Designing a minibinder against ZapC

Our target is the cell division protein ZapC from Gammaproteobacteria: MLTPSEQWTWHYCPQKDRLLLEIDDQLQFCSDLSGANLHSRIQQQPFSLEEAESYWRFHDALLPVISDDALRLELTLHALANRYRQLSAHKSWYFATQRSQDSGLYQLVQLQGKDTITALVVASDLECVECLLLEAGESLAGKLLARSTVIRVLRNRATPIEQDVNLARTA

Our starting binder has 64 residues: NNYSPEQLAFIRRALVRSEVKRQMGEGPILFTLPNPTPEFERLYQADLARELPKARRRAAARRQ

Structure prediction before any mutation:
Amino acid sequence: MLTPSEQWTWHYCPQKDRLLLEIDDQLQFCSDLSGANLHSRIQQQPFSLEEAESYWRFHDALLPVISDDALRLELTLHALANRYRQLSAHKSWYFATQRSQDSGLYQLVQLQGKDTITALVVASDLECVECLLLEAGESLAGKLLARSTVIRVLRNRATPIEQDVNLARTA
Amino acid sequence: NNYSPEQLAFIRRALVRSEVKRQMGEGPILFTLPNPTPEFERLYQADLARELPKARRRAAARRQ
């Protein structure tokens, strides 16, 4: 288990054309964000206290559904990287409209494509949520979506899965 | 910044998982360790040698 610290730093690497996370000067995570997908090509950005908190909240949200600790780290880091992603158009036509209640950051949701896909909400604004897919599946448009892809959708496309998981957050 | 033995084992698992996925064509390189110690590299290679055949067998079984 790795513990986030202020020595973790984000930077854009022109040679790899990717946003990278340097972990304690010893380990490097390569995100899936190219320069074209970043709202800023930051040179060096130390982890904030907010990012350290988000790390644990994403990690803890994944615990009930992702038992492999290496995969859980990978998904947690993809979720964190999303804060640097340039805002893009939503792809709500990939999934069916649902009547369900509001969902929010750190919640598990279901998306209804041709396959039902479990995802983690990694960003939320007034109209949309951004969902990190926890499994591969086919959209309504027939596109096969890969695990760890982040898809932006209108809120009425994402239904919270776990009402009882909220009990763990009250401790 | 020195990792504990438990943290090094965890990092090694993450690196092996990343490399197995890469060799199976299932994703890009997600993790690198730029300057591993010789002992870490030896353990990493041993783990990789153990895990990569398992991944290839699982993939072959899915194709049948």

The site on ZapC has a strand, Q26 to C30, that pairs with a binder strand, and a helix carrying the acidic D69 and E74. Target L2, L27, F29, L73 and L77 supply hydrophobic surface. Every structure and binding change here is a computational prediction, not an observation. Each trial edits the baseline, meaning the best design so far, and is compared with it.

1. We begin with L30→P. This binder loop leucine packs against target E74 and shares a backbone hydrogen bond with target C30. Predicted binding is much stronger, and the edit enters the baseline. Proline keeps those contacts and adds target F29. Its ring may also steady the backbone just ahead of the binder's strand.

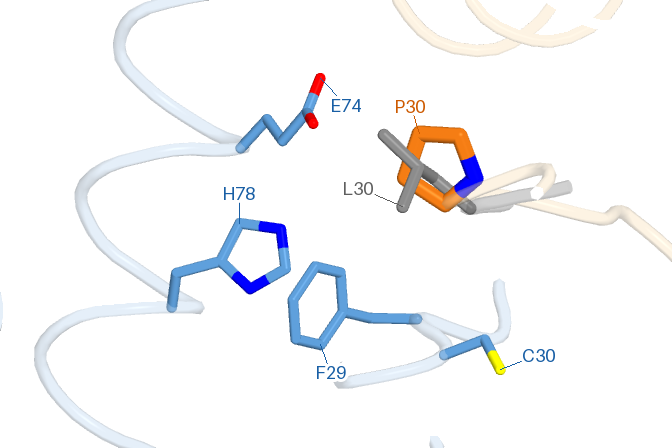
L30→P near target F29, C30 and E74, with the old side chain gray, the new one orange and target residues blue. Here and below, any dashes link polar atoms that lie close in one sampled model; the description keeps to bonds found in a majority of the models.

2. Next comes P30→V + F31→W. The proline touches target F29 and E74, while the strand phenylalanine sits among target L27, F29, L73, E74 and L77. The calculation strongly disfavors the pair. Valine preserves proline's contacts and tryptophan also reaches target I23, but binder L15 loses target L27. Perhaps the larger ring pushes the surfaces apart.

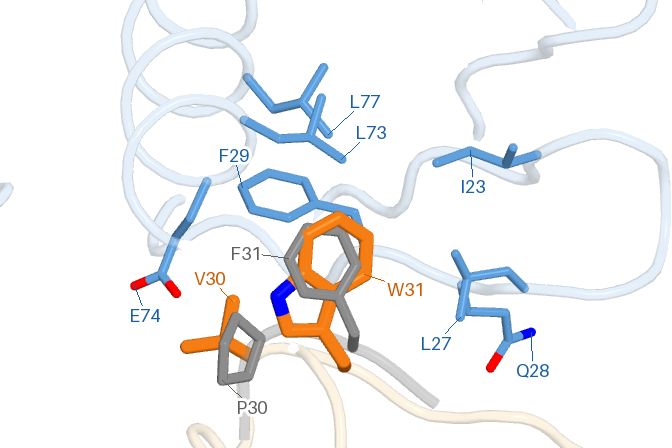
P30→V + F31→W among target I23, L27, F29, L73, E74 and L77.

3. T32→Q changes a strand residue that hydrogen-bonds to target Q28 through both backbone and side chain. Predicted binding hardly moves, so the baseline stays. Glutamine keeps the backbone pairing and turns its side chain to target K16, apparently an even trade.

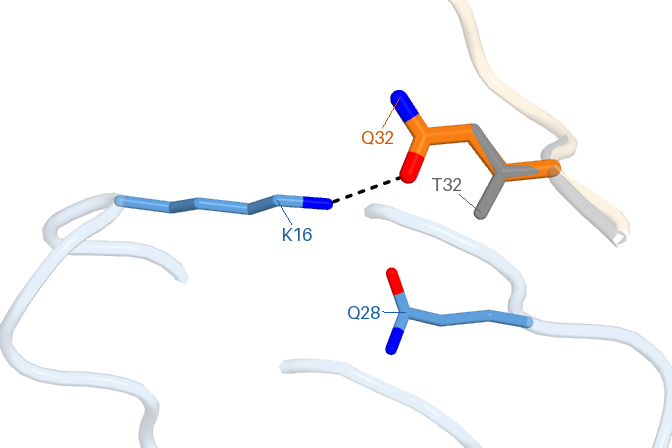
T32→Q beside target K16 and Q28.

4. Now take R13→H + L15→F + T32→R + L33→M. In the binder's first helix, R13 forms salt bridges with target D68 and D69, and L15 touches target L27. In its strand, T32 and L33 meet target Q28 and Q26. The modelled interaction gets far weaker. No reliable bound arrangement emerges, so contacts cannot tell us which edit is responsible.

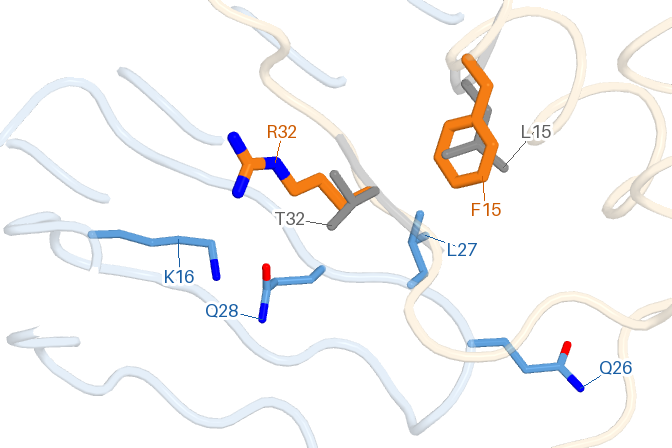
L15→F + T32→R with target K16, Q26, L27 and Q28.

5. F10→K + R17→N alters the same helix. The phenylalanine rests on target M1, L2 and D69; the arginine touches target L71 and pairs with E74. Predicted binding is much weaker. Lysine takes over binder R13's salt bridge to target D69 but loses target L2, and asparagine only grazes the surface. Lost packing and lost charge pairing may both contribute.

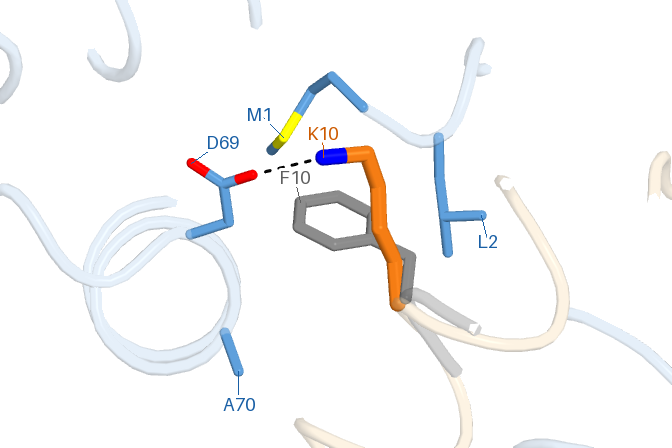
F10→K near target M1, L2, D69 and A70.

6. Here F31→W stands alone, replacing the ring lodged among target L27, F29, L73 and L77. It is heavily disfavored by the calculation, which finds no dependable placement for the binder. Tryptophan is thus enough to do the damage, probably because it is too bulky for this spot.

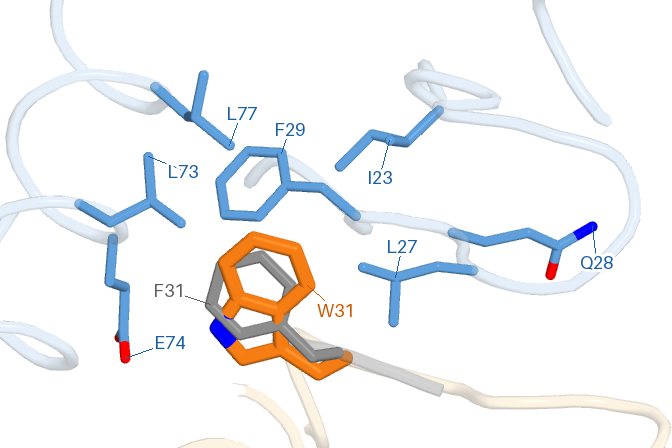
F31→W among target L27, F29, L73 and L77.

7. I29→Y + L33→V replaces a loop isoleucine that brushes target C30 and a strand leucine lying against target Q26. The modelled interaction weakens sharply. Tyrosine finds no lasting contact, valine still meets Q26, and binder Y3 loses its hydrogen bond to target D24 and its packing against Q26. The binder may be shifting, though we cannot separate the edits.

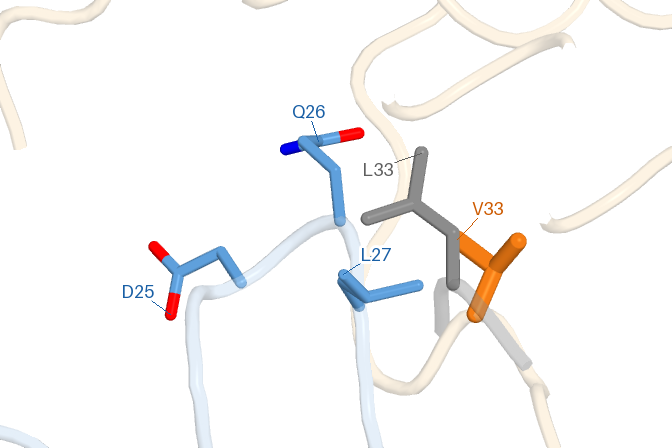
L33→V beside target D25, Q26 and L27.

8. In A14→L + P34→F, the helix alanine scarcely reaches target A70, and the strand proline only skims target Q26. The calculation strongly favors this pair, and both join the baseline. Leucine packs against target A70 and L73. Phenylalanine lies across target Q26 and Q28 and pairs its backbone with Q26. Plausibly, one edit fills a gap while the other extends the strand pairing with a backbone NH, which proline lacks.

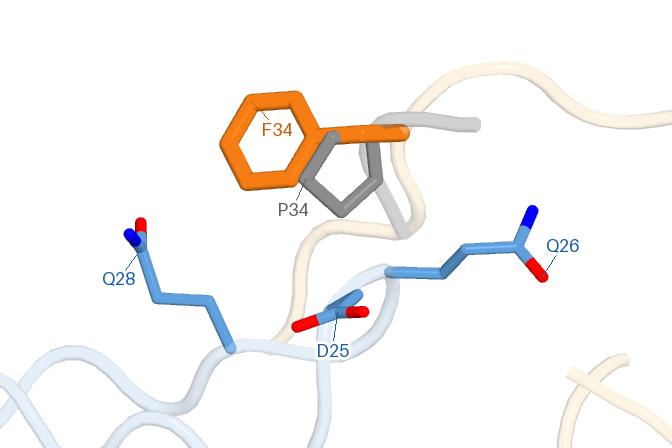
P34→F beside target D25, Q26 and Q28.

9. With F31→Y + L33→V, we change the ring touching target F29, L73, E74 and L77, and the leucine touching target Q26 and L27. Predicted binding is far weaker. Tyrosine hydrogen-bonds to the backbone of target E74 and trades L73 for L27, while valine nearly loses contact. The cost may come from burying a hydroxyl, shortening the leucine, or both.

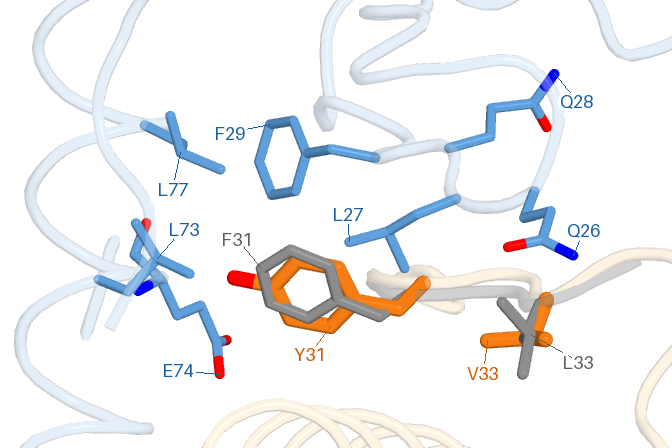
F31→Y + L33→V with target Q26, L27, F29, L73, E74 and L77.

10. N35→G edits a loop residue whose backbone hydrogen-bonds to target Q26. The calculation is indifferent, and we keep asparagine. Glycine makes the same bond, suggesting that the side chain matters little.

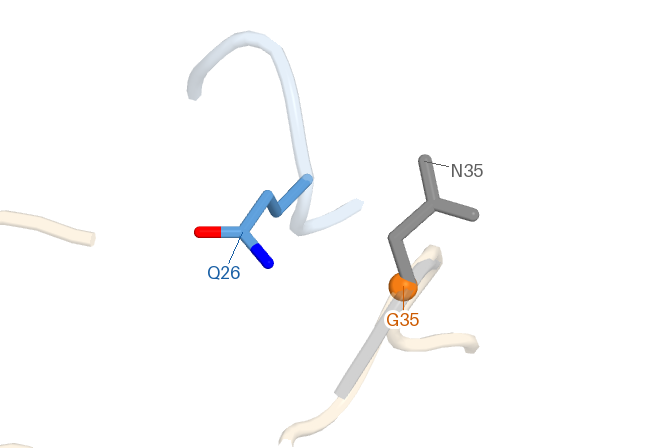
N35→G next to target Q26.

11. K21→E reverses the charge of a helix lysine that forms a salt bridge with target E74. The modelled interaction gets weaker. Glutamate pairs with target R147 but also sits close to E74, and the new attraction seemingly fails to offset the lost bridge and added repulsion.

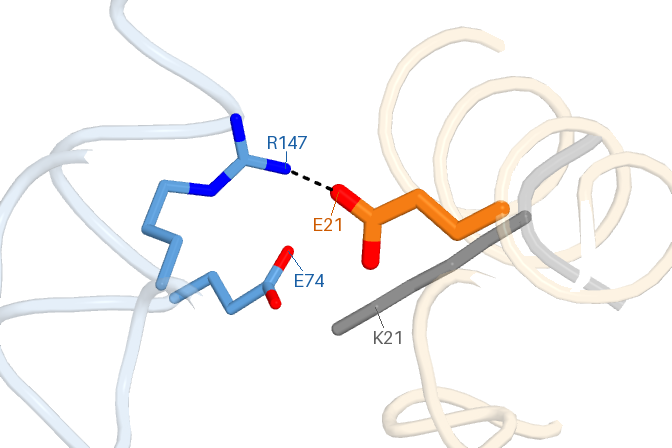
K21→E near target E74 and R147.

12. Consider R17→M + K21→L + P30→R + N35→D. The old arginine and lysine pair with target E74, the proline touches target F29 and E74, and the asparagine's backbone bonds to target Q26. Predicted binding is about the same, and the baseline holds. Methionine packs along target A70, L71 and E74, leucine makes little contact, and aspartate keeps the backbone bond. The new arginine bridges to target D32 and bonds to the target backbone at C30 and S31, perhaps compensating for the lost salt bridges.

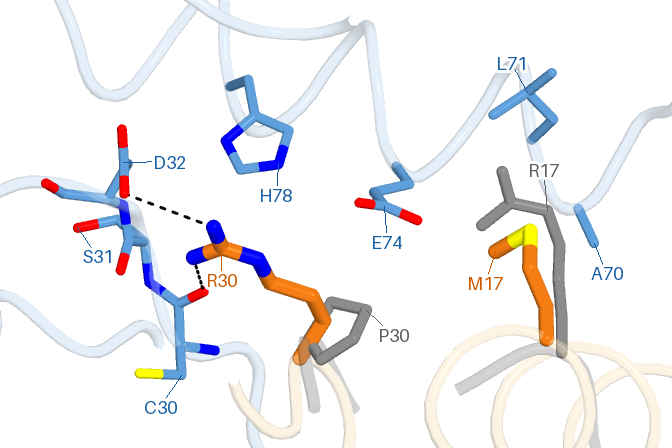
R17→M + P30→R with target C30, S31, D32, A70, L71 and E74.

13. R22→N changes a helix arginine with no persistent target contact. The modelled interaction is essentially unchanged, so arginine stays. Asparagine finds no partner either, which likely explains the result.

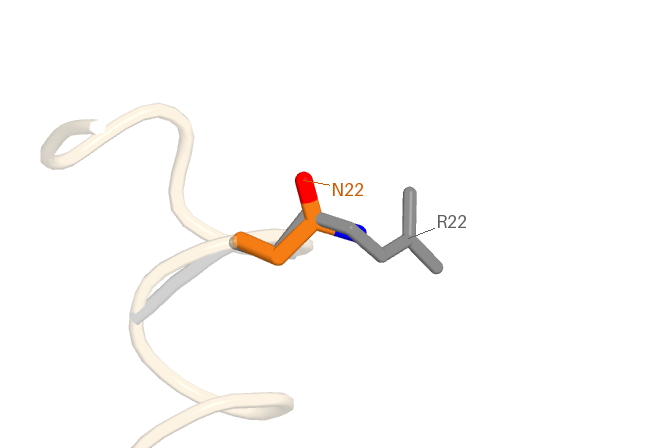
R22→N, with no target residue close enough to draw.

14. Now we try K21→E + I29→N + T32→Q + P53→A. The lysine pairs with target E74, the isoleucine grazes target C30, and the threonine's backbone bonds to target Q28. The proline, in the binder's second helix, has no regular target partner. Predicted binding is stronger, and all four edits enter the baseline. Glutamate again meets target R147, glutamine keeps the backbone pairing, and neither asparagine nor alanine holds a contact. Elsewhere, binder Y3 and Q7 settle against target L2. Since K21→E alone is disfavored and T32→Q is neutral on an earlier baseline, the gain may come from the other edits or the combination; the contacts do not settle it.

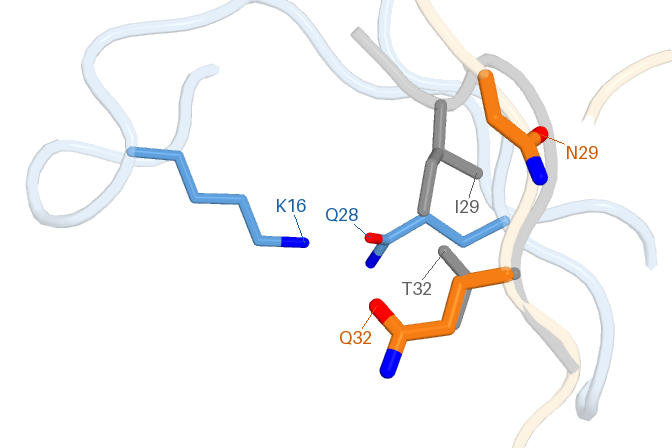
I29→N + T32→Q with target K16 and Q28.

15. F10→L + F34→H replaces a helix ring touching target M1, L2, D69, A70 and L73, and a strand ring resting on target Q28. The calculation shows no clear preference, so both phenylalanines remain. Leucine loses target L2 and L73, while histidine keeps the strand pairing and adds a hydrogen bond to target E22. These effects may cancel.

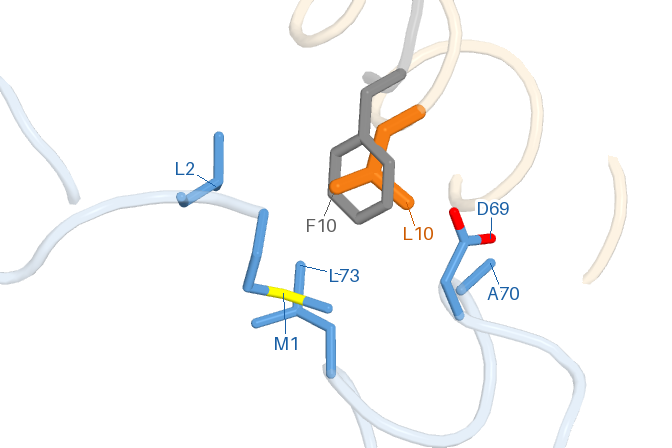
F10→L among target M1, L2, D69, A70 and L73.

16. R13→K + R17→L swaps the helix arginines that pair with target D69 and E74, respectively. The pair is disfavored by the calculation. Lysine bridges to target D68 and D69, and leucine packs against target A70 and L71 without reaching E74. Losing that contact, which methionine retains in trial 12, may matter, as may binder Y3 and Q7 leaving target L2.

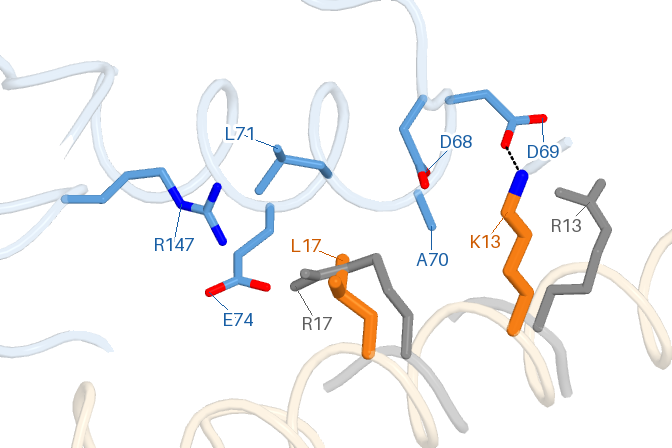
R13→K + R17→L near target D68, D69, A70, L71 and E74.

17. E21→Q + P30→V edits the glutamate near target E74 and R147, and the proline against target F29 and E74. Predicted binding stays level, and neither edit is kept. Glutamine hydrogen-bonds to both E74 and R147, possibly balancing a lost salt bridge with less repulsion, and valine reproduces proline's contacts.

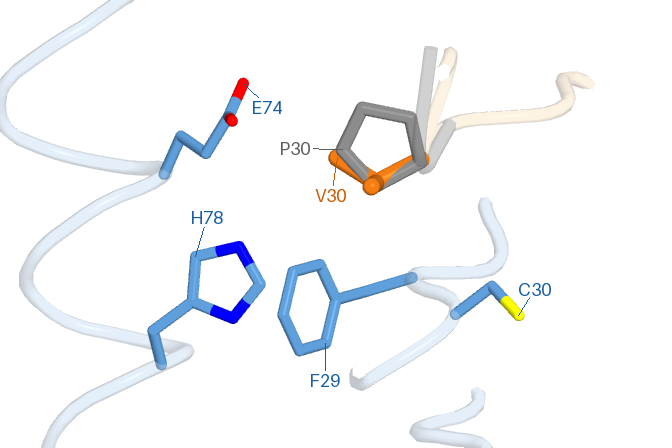
P30→V near target F29, C30, E74 and H78.

The best design comes from trial 14 and carries A14→L + K21→E + I29→N + L30→P + T32→Q + P34→F + P53→A. Its interface is modelled with confidence, and its predicted binding is much stronger than at the start.

Its sequence is: NNYSPEQLAFIRRLLVRSEVERQMGEGPNPFQLFNPTPEFERLYQADLARELAKARRRAAARRQ

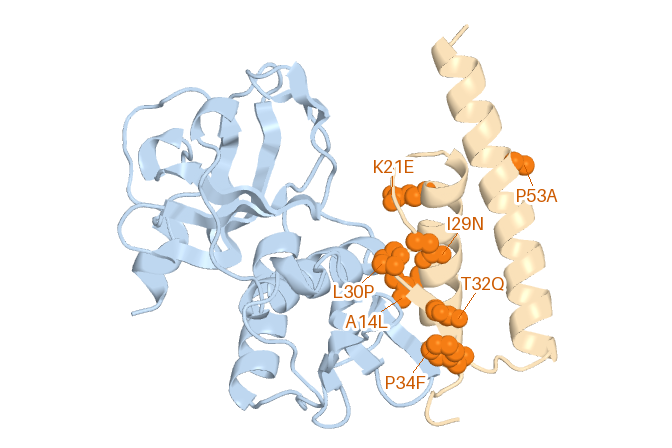
The final complex, with the target pale blue, the binder pale orange and side chains that differ from the start as orange spheres.

So what does ZapC want? The predictions favor a binder whose backbone, from positions 30 to 34, pairs with target C30, Q28 and Q26. They prefer proline to leucine at 30, and phenylalanine at 31 against target L27, F29 and L77. The favored designs keep leucine at 33 and gain a pairing-capable residue such as phenylalanine at 34, an edit tested only together with leucine at 14.

On the binder's helix, they favor hydrophobic side chains at 10 and 14, against target A70 and L73, and retain arginines at 13 and 17, facing target D69 and E74. Binder positions 22, 32 and 35 tolerate the edits tried. The predictions argue against tryptophan at 31 and a lone charge reversal at 21. They also caution against lysine at 10, tyrosine at 31 and valine at 33, though that evidence comes only from combined edits.